Nanobody substitutions against a Zixibacteria PqqD family protein

The target is a PqqD family protein, or possibly one domain of it, from an unclassified member of candidate division Zixibacteria. The site spans beta strands, neighbouring helices and nearby loops. The binder is a 123-residue nanobody.

Target sequence: MNNSDKKSPLEREPYSYRVITDNKVFIYKENRLLIMLRNNQAEDFIKKIGELEGPKAQKYMAKLAEELGPGI

Starting nanobody: QVQLQESGGGLVQAGGSLRLTCALSERISSNYLLGWFRQPPGKEREFVASLIWRSGRTHYTDSVKGRFTISRDNAENTLYLQMNSLKTEDTAVYYCAAADLSIPGGGRAYDYWGQGTQVTVSS

The two are predicted to dock like this:
Amino acid sequence: MNNSDKKSPLEREPYSYRVITDNKVFIYKENRLLIMLRNNQAEDFIKKIGELEGPKAQKYMAKLAEELGPGI
Amino acid sequence: QVQLQESGGGLVQAGGSLRLTCALSERISSNYLLGWFRQPPGKEREFVASLIWRSGRTHYTDSVKGRFTISRDNAENTLYLQMNSLKTEDTAVYYCAAADLSIPGGGRAYDYWGQGTQVTVSS
Repeated sequence: MNNSDKKSPLEREPYSYRVITDNKVFIYKENRLLIMLRNNQAEDFIKKIGELEGPKAQKYMAKLAEELGPGI
Repeated sequence: QVQLQESGGGLVQAGGSLRLTCALSERISSNYLLGWFRQPPGKEREFVASLIWRSGRTHYTDSVKGRFTISRDNAENTLYLQMNSLKTEDTAVYYCAAADLSIPGGGRAYDYWGQGTQVTVSS
């Protein structure tokens, strides 16, 4: 169902994440590391991402990138 | 790759209880996020509860807090959803889902889904 759909740029799933065992989360855009979350931020991310499916998970990571990621 | 199969759904009167079971096809010893979702008639699928397999840490949507309990059994390689004080608005197809949190590069919260089990709560 969700694995085969391609619609908008976010539906191509440019964001990904990895959970580290000591409450660290790395968020990537197009395989480039964008954000490192630690402690409470990592816990909040895991909780929130677990509520979301595909496109909504992408929107959430995009929002975090705007709020917390490196500026230009 | 893990396969998931739900069971335990059925018809129950409001105020009653049901226990859903999600069997996982392989023993998981890695960092997995497990979840229950539900799709009420005519509505989008929505989050119910989640559990981090390694730590046992849980999270619930507000409408089920105090009524539903997500749990696991490592020996049986099984995820459960105990549903108490059921209401007619809990009527839905319930899905279990899993994500391997140790694999980098995934773009989705959950990569593996069961086929769903129907829960119908009559008034």

Numbering runs sequentially along each chain, without an antibody scheme. All structures and binding outcomes here come from computation, and none has been measured.

At the start, the binder's CDR3 makes backbone hydrogen bonds with target strand residues Tyr17 and Val19, while CDR2 and the framework meet the target stretch from Glu43 to Glu53. Each step makes substitutions in the template, meaning the best nanobody so far, and is compared with it.

1. Arg57→Gly is predicted to improve binding and becomes the template. This CDR2 arginine forms a salt bridge with target Glu43, whereas glycine hardly reaches the target. The pose shifts: binder Ile52 gains packing on target Glu43 and Lys47, and binder Leu33 on Ile46, though some CDR3 contacts go. Removing the long side chain probably lets the nanobody settle against the helix.

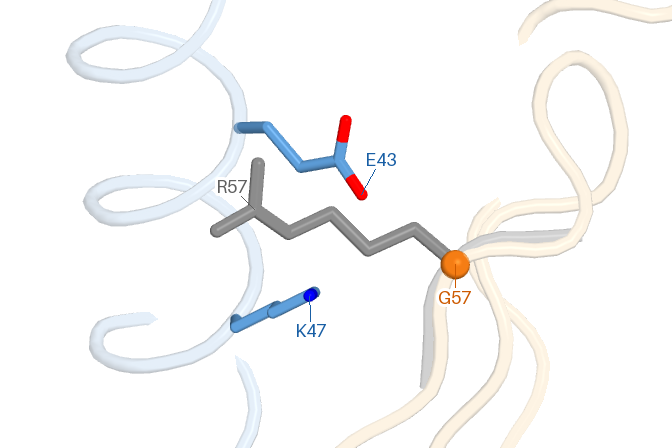
Arg57→Gly near target Glu43 and Lys47, with the old binder laid onto the new pose, the old side chain gray, the new orange and target residues blue. Here and below, any dashes link polar atoms that lie close in one sampled model; only those that persist from model to model count as bonds in the text.

2. Pro104→Leu leaves predicted binding about the same, so the template stays. In CDR3, proline only grazes target Tyr17 and Arg18, while leucine rests on Arg18 and Tyr28. That extra packing brings no clear gain by itself.

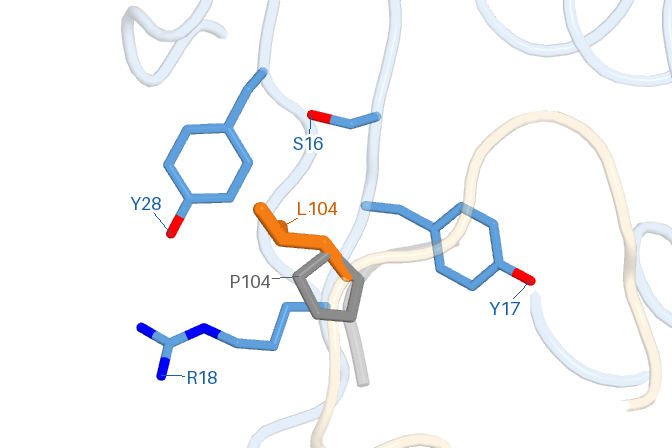
Pro104→Leu beside target Ser16, Tyr17, Arg18 and Tyr28.

3. Ile52→Met + Gly105→Ala + Tyr110→Val is predicted to impair binding severely and is dropped. No reliable pose emerges. In the template, Ile52 packs on target Glu43, Ile46 and Lys47, Gly105 pairs with the Tyr17 backbone, and Tyr110 packs on and hydrogen-bonds to Gly50. Disturbing both helix contacts may be too much, but no substitution is isolated.

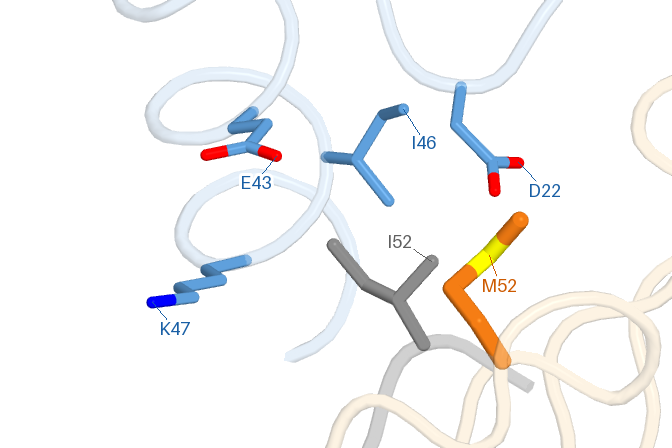
Ile52→Met among target Asp22, Glu43, Ile46 and Lys47.

4. Pro104→Glu + Gly105→Ala is predicted to improve binding, and both enter the template. Glutamate hydrogen-bonds to target Ser16 and packs on Ser16 and Tyr28. Alanine keeps the backbone bond to Tyr17 and adds packing there, so it is unlikely to explain step 3 alone. Elsewhere, binder Asn31 gains contact with target Val19, and binder Arg45 loses its salt bridge to Glu53.

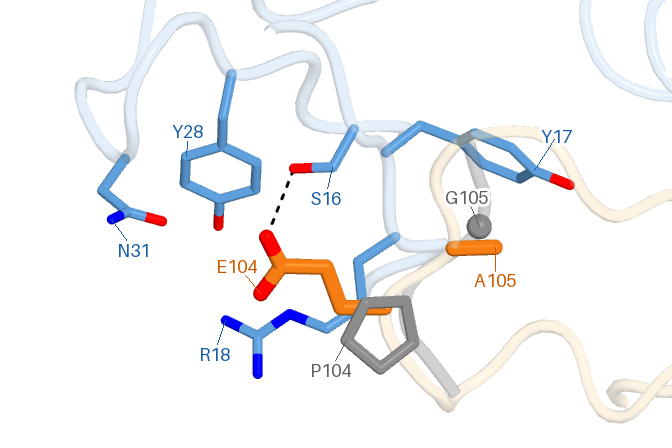
Pro104→Glu + Gly105→Ala with target Ser16, Tyr17, Arg18 and Tyr28.

5. Glu104→Leu + Gly106→Tyr gives a further predicted improvement and is carried forward. Leucine gives up the hydrogen bond to target Ser16 but lies across Ser16, Tyr17, Arg18 and Tyr28. Tyrosine retains glycine's backbone bond to target Gln58 and adds packing on Glu13 and Ser16. Broader coverage of the strand surface plausibly helps, though the credit cannot be divided.

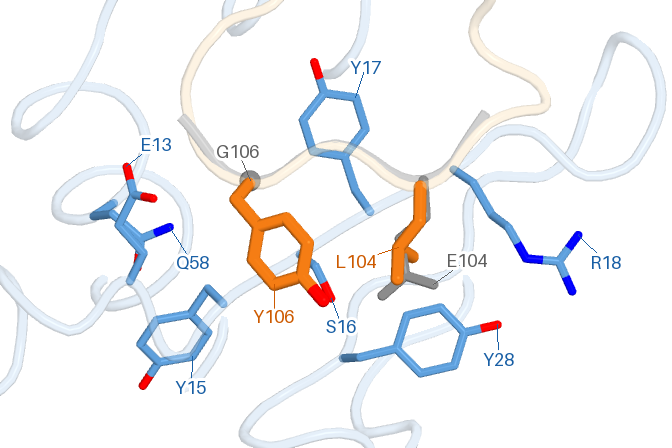
Glu104→Leu + Gly106→Tyr with target Glu13, Ser16, Arg18, Tyr28 and Gln58.

6. Leu104→Ile + Tyr106→Pro is rejected, with predicted binding sharply impaired. Both new residues only brush the target, losing their predecessors' packing and the backbone bond to target Gln58. Isoleucine branches close to the backbone, and proline restricts the loop and lacks an amide hydrogen, so either could spoil the fit.

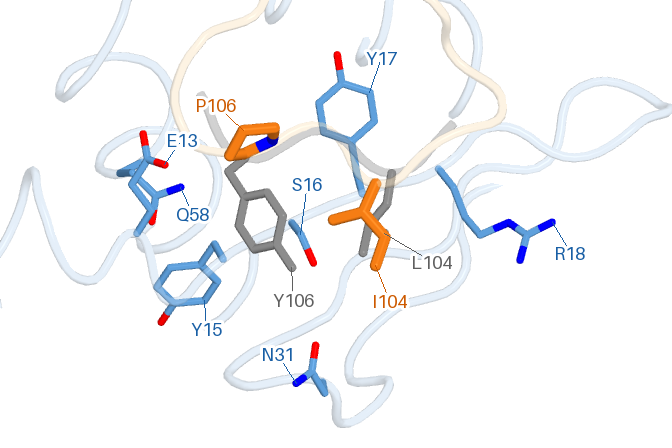
Leu104→Ile + Tyr106→Pro near target Glu13, Ser16, Tyr17 and Gln58.

7. Leu101→Tyr + Ala105→Ile is predicted to impair binding greatly, and the template stands. The model finds no dependable pose. Leu101 and Ala105 pair with the backbones of target Val19 and Tyr17, respectively, and Leu101 also packs on Val19 and Ile46. Larger side chains may hold these backbones apart.

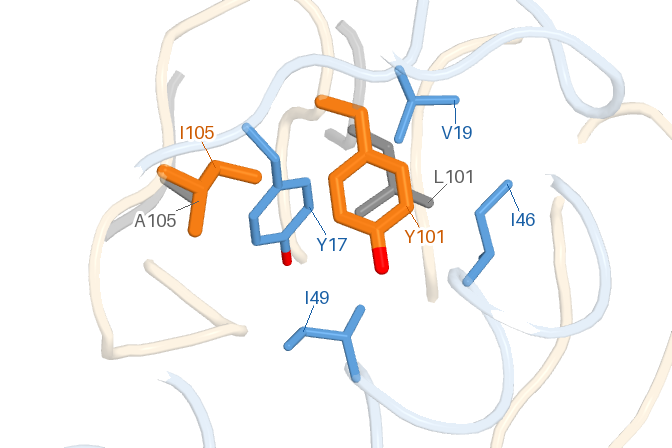
Leu101→Tyr + Ala105→Ile with target Tyr17, Val19, Ile46 and Ile49.

8. Leu33→Ala + Leu104→Ile + Tyr106→Leu also brings a large predicted loss and is discarded. With no trustworthy pose, only the old contacts can guide us: Leu33 in CDR1 touches target Ile46, and Leu104 and Tyr106 cover the surface around Ser16. Shrinking or reshaping all three probably sacrifices too much packing.

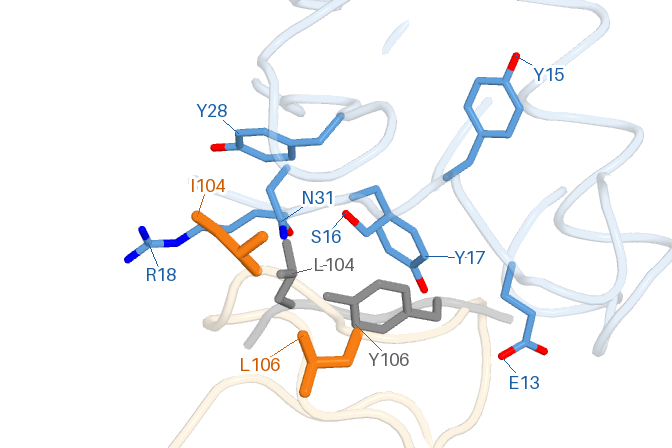
Leu104→Ile + Tyr106→Leu near target Glu13, Ser16, Arg18 and Tyr28.

9. Gly57→Arg + Leu104→Val is predicted to impair binding markedly and is not kept. Arginine forms salt bridges with target Asp22 and Glu43, yet the helix packing that binder Leu33 and Ile52 gained in step 1 disappears. The shorter valine packs only on target Arg18. The salt bridges apparently cannot make up for the lost packing.

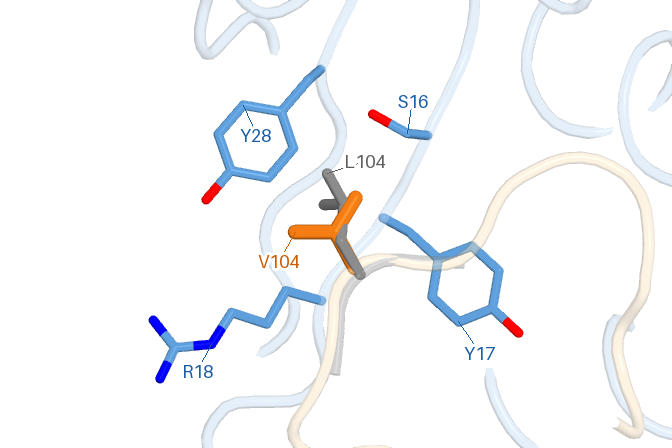
Leu104→Val beside target Ser16, Tyr17, Arg18 and Tyr28.

10. Leu104→Ser + Ala105→Ser + Tyr110→Phe impairs predicted binding, so the template holds. Ser104 scarcely reaches the strand, while Ser105 preserves alanine's contacts with target Tyr17. Phenylalanine still packs on target Gly50 but has no hydroxyl to bond with its backbone. The changes at 104 and 110 are the likelier causes.

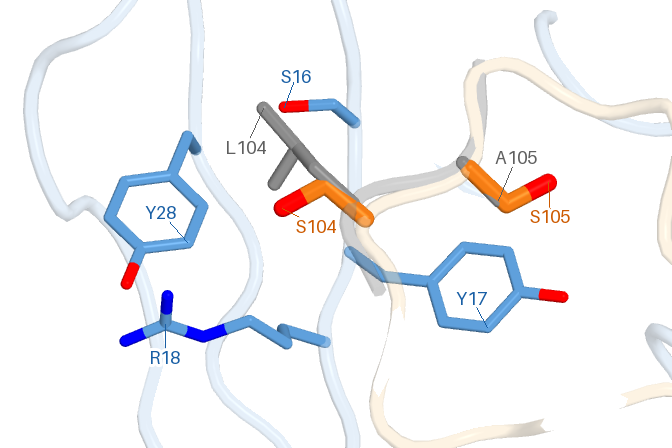
Leu104→Ser + Ala105→Ser against target Ser16, Tyr17, Arg18 and Tyr28.

11. Ser55→Tyr + Ser102→Glu is predicted to impair binding and is set aside. In CDR2, serine's hydrogen bond to target Glu43 gives way to tyrosine packing and hydrogen bonding at Asn23. Position 102 remains at the fringe of target Arg18 and Val19. These contacts do not clearly explain the loss.

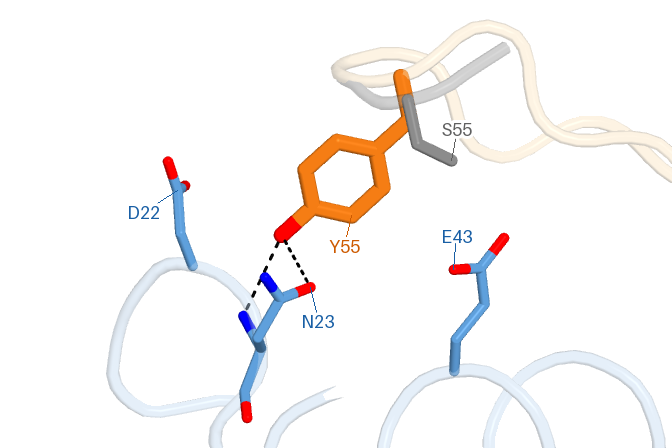
Ser55→Tyr near target Asp22, Asn23 and Glu43.

12. Arg54→His + Tyr106→Arg + Gly107→Lys makes little predicted difference and is not adopted. Histidine trades a salt bridge with target Asp22 for a hydrogen bond to its backbone. Arg106 keeps tyrosine's contacts and adds hydrogen bonds to target Glu13 and Asn31. Lys107 forms a salt bridge with Glu13 but loses glycine's backbone bond to target Gly54. Gains and losses may cancel.

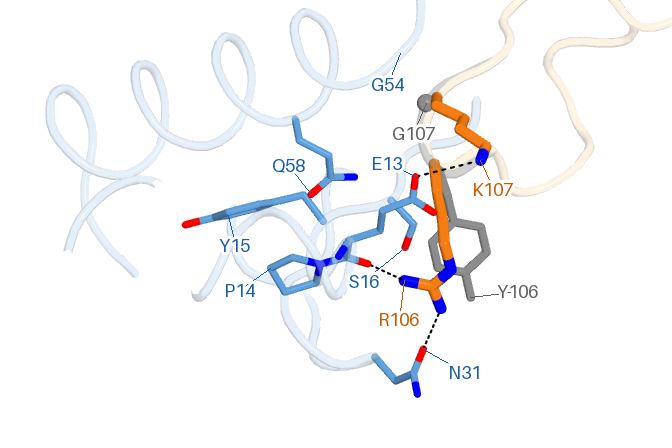
Tyr106→Arg + Gly107→Lys with target Glu13, Ser16, Asn31, Gly54 and Gln58.

13. Gly57→Asp + Tyr106→Val is predicted to impair binding heavily, leaving the template unchanged. Aspartate packs on target Lys47 but puts negative charge beside Glu43, and binder Ile52 and Ser55 both lose contact with that glutamate. Valine retains only the packing on target Ser16. Repulsion and reduced coverage could both contribute.

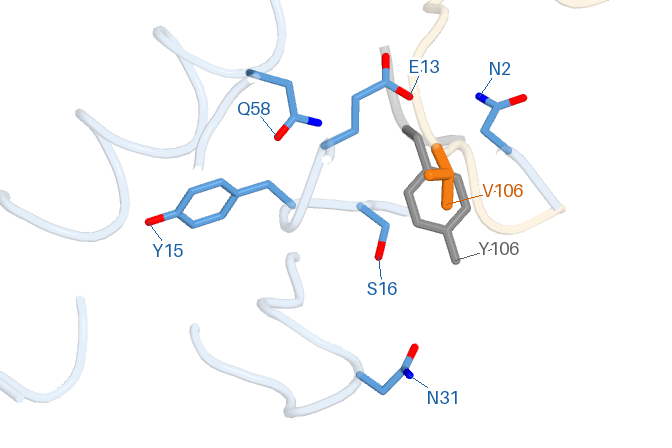
Tyr106→Val near target Glu13, Ser16 and Gln58.

14. Thr58→Trp + Leu104→Thr + Ala105→Trp causes a steep predicted decline and goes no further. No credible pose is found. Binder Thr58 only skims target Lys47, so the other changes are more suspect: threonine offers less surface than Leu104, and tryptophan may crowd the backbone pairing with target Tyr17.

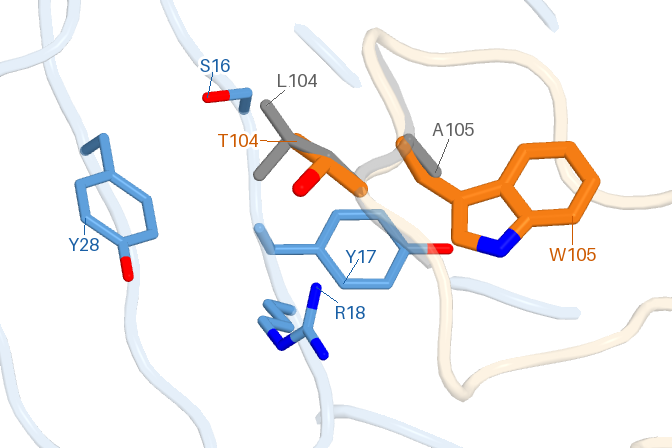
Leu104→Thr + Ala105→Trp beside target Ser16, Tyr17, Arg18 and Tyr28.

15. Ile103→Arg + Gly107→Met + Arg108→Tyr is predicted to improve binding, and all three join the template. Methionine keeps the backbone bond to target Gly54 and adds packing on Glu13, Gly54 and Pro55. Tyrosine lies on target Glu53 and Gly54, where the template's arginine has no stable contact. Position 103 stays peripheral, so the new packing is the likelier source of the gain.

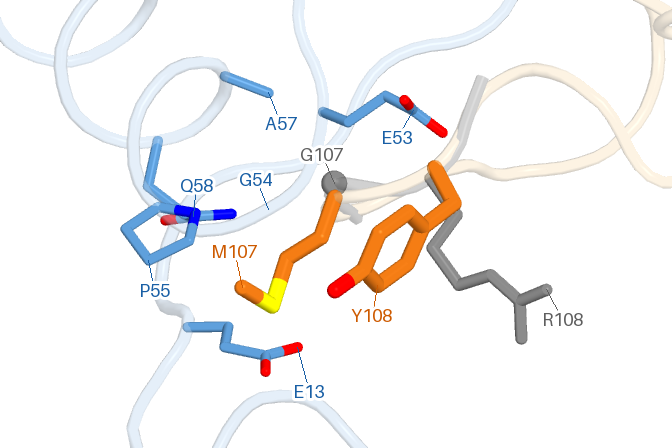
Gly107→Met + Arg108→Tyr with target Glu13, Glu53, Gly54 and Pro55.

16. Ser102→Arg leaves predicted binding essentially unchanged and is not retained. Both side chains make only glancing contact with target Arg18 and Val19, which suggests this position contributes little.

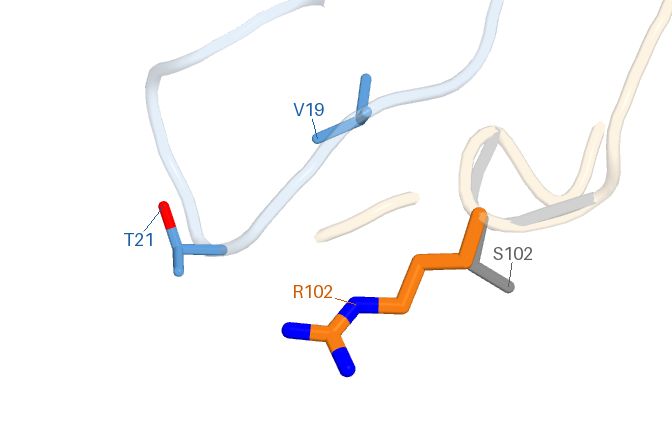
Ser102→Arg near target Val19 and Thr21.

The best design is the template from step 15. It is predicted to bind far better than the starting nanobody, with moderate confidence in the modelled interface.

Final nanobody: QVQLQESGGGLVQAGGSLRLTCALSERISSNYLLGWFRQPPGKEREFVASLIWRSGGTHYTDSVKGRFTISRDNAENTLYLQMNSLKTEDTAVYYCAAADLSRLAYMYAYDYWGQGTQVTVSS

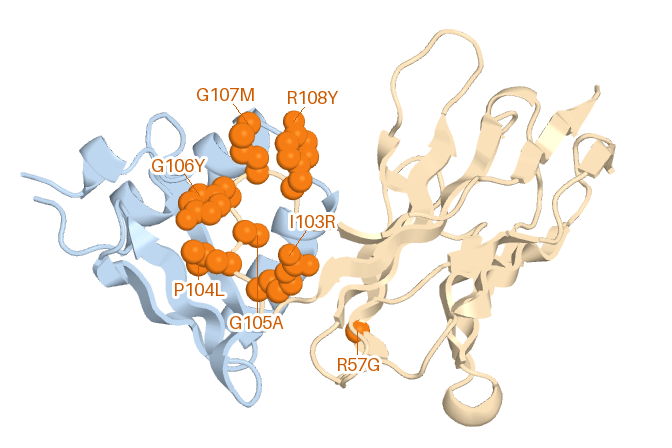
The final complex, with the target pale blue, the binder pale orange and side chains that differ from the start as orange spheres.

So what does this target want? The predictions favor a CDR3 that pairs with the strand and covers the surface beside it. That means binder Leu101 at target Val19, a small residue such as Ala105 at Tyr17, and Leu104 across Ser16 to Arg18 and Tyr28. They also favor large side chains at binder positions 106 to 108: tyrosine near target Ser16, then methionine and tyrosine around Gly54.

Along the helix, the favored design keeps binder Leu33 and Ile52 on target Ile46, Phe47 and His59 at Glu51, and Tyr110 bonded to Gly50, with glycine at binder position 57 leaving room.

The predictions argue against arginine or aspartate at 57, serine or beta-branched residues at 104, bulk at 101 and 105, and proline or valine at 106. Most of those warnings come from combined substitutions, so they are tentative. Across these models, close packing with intact backbone hydrogen bonds fares better than added salt bridges.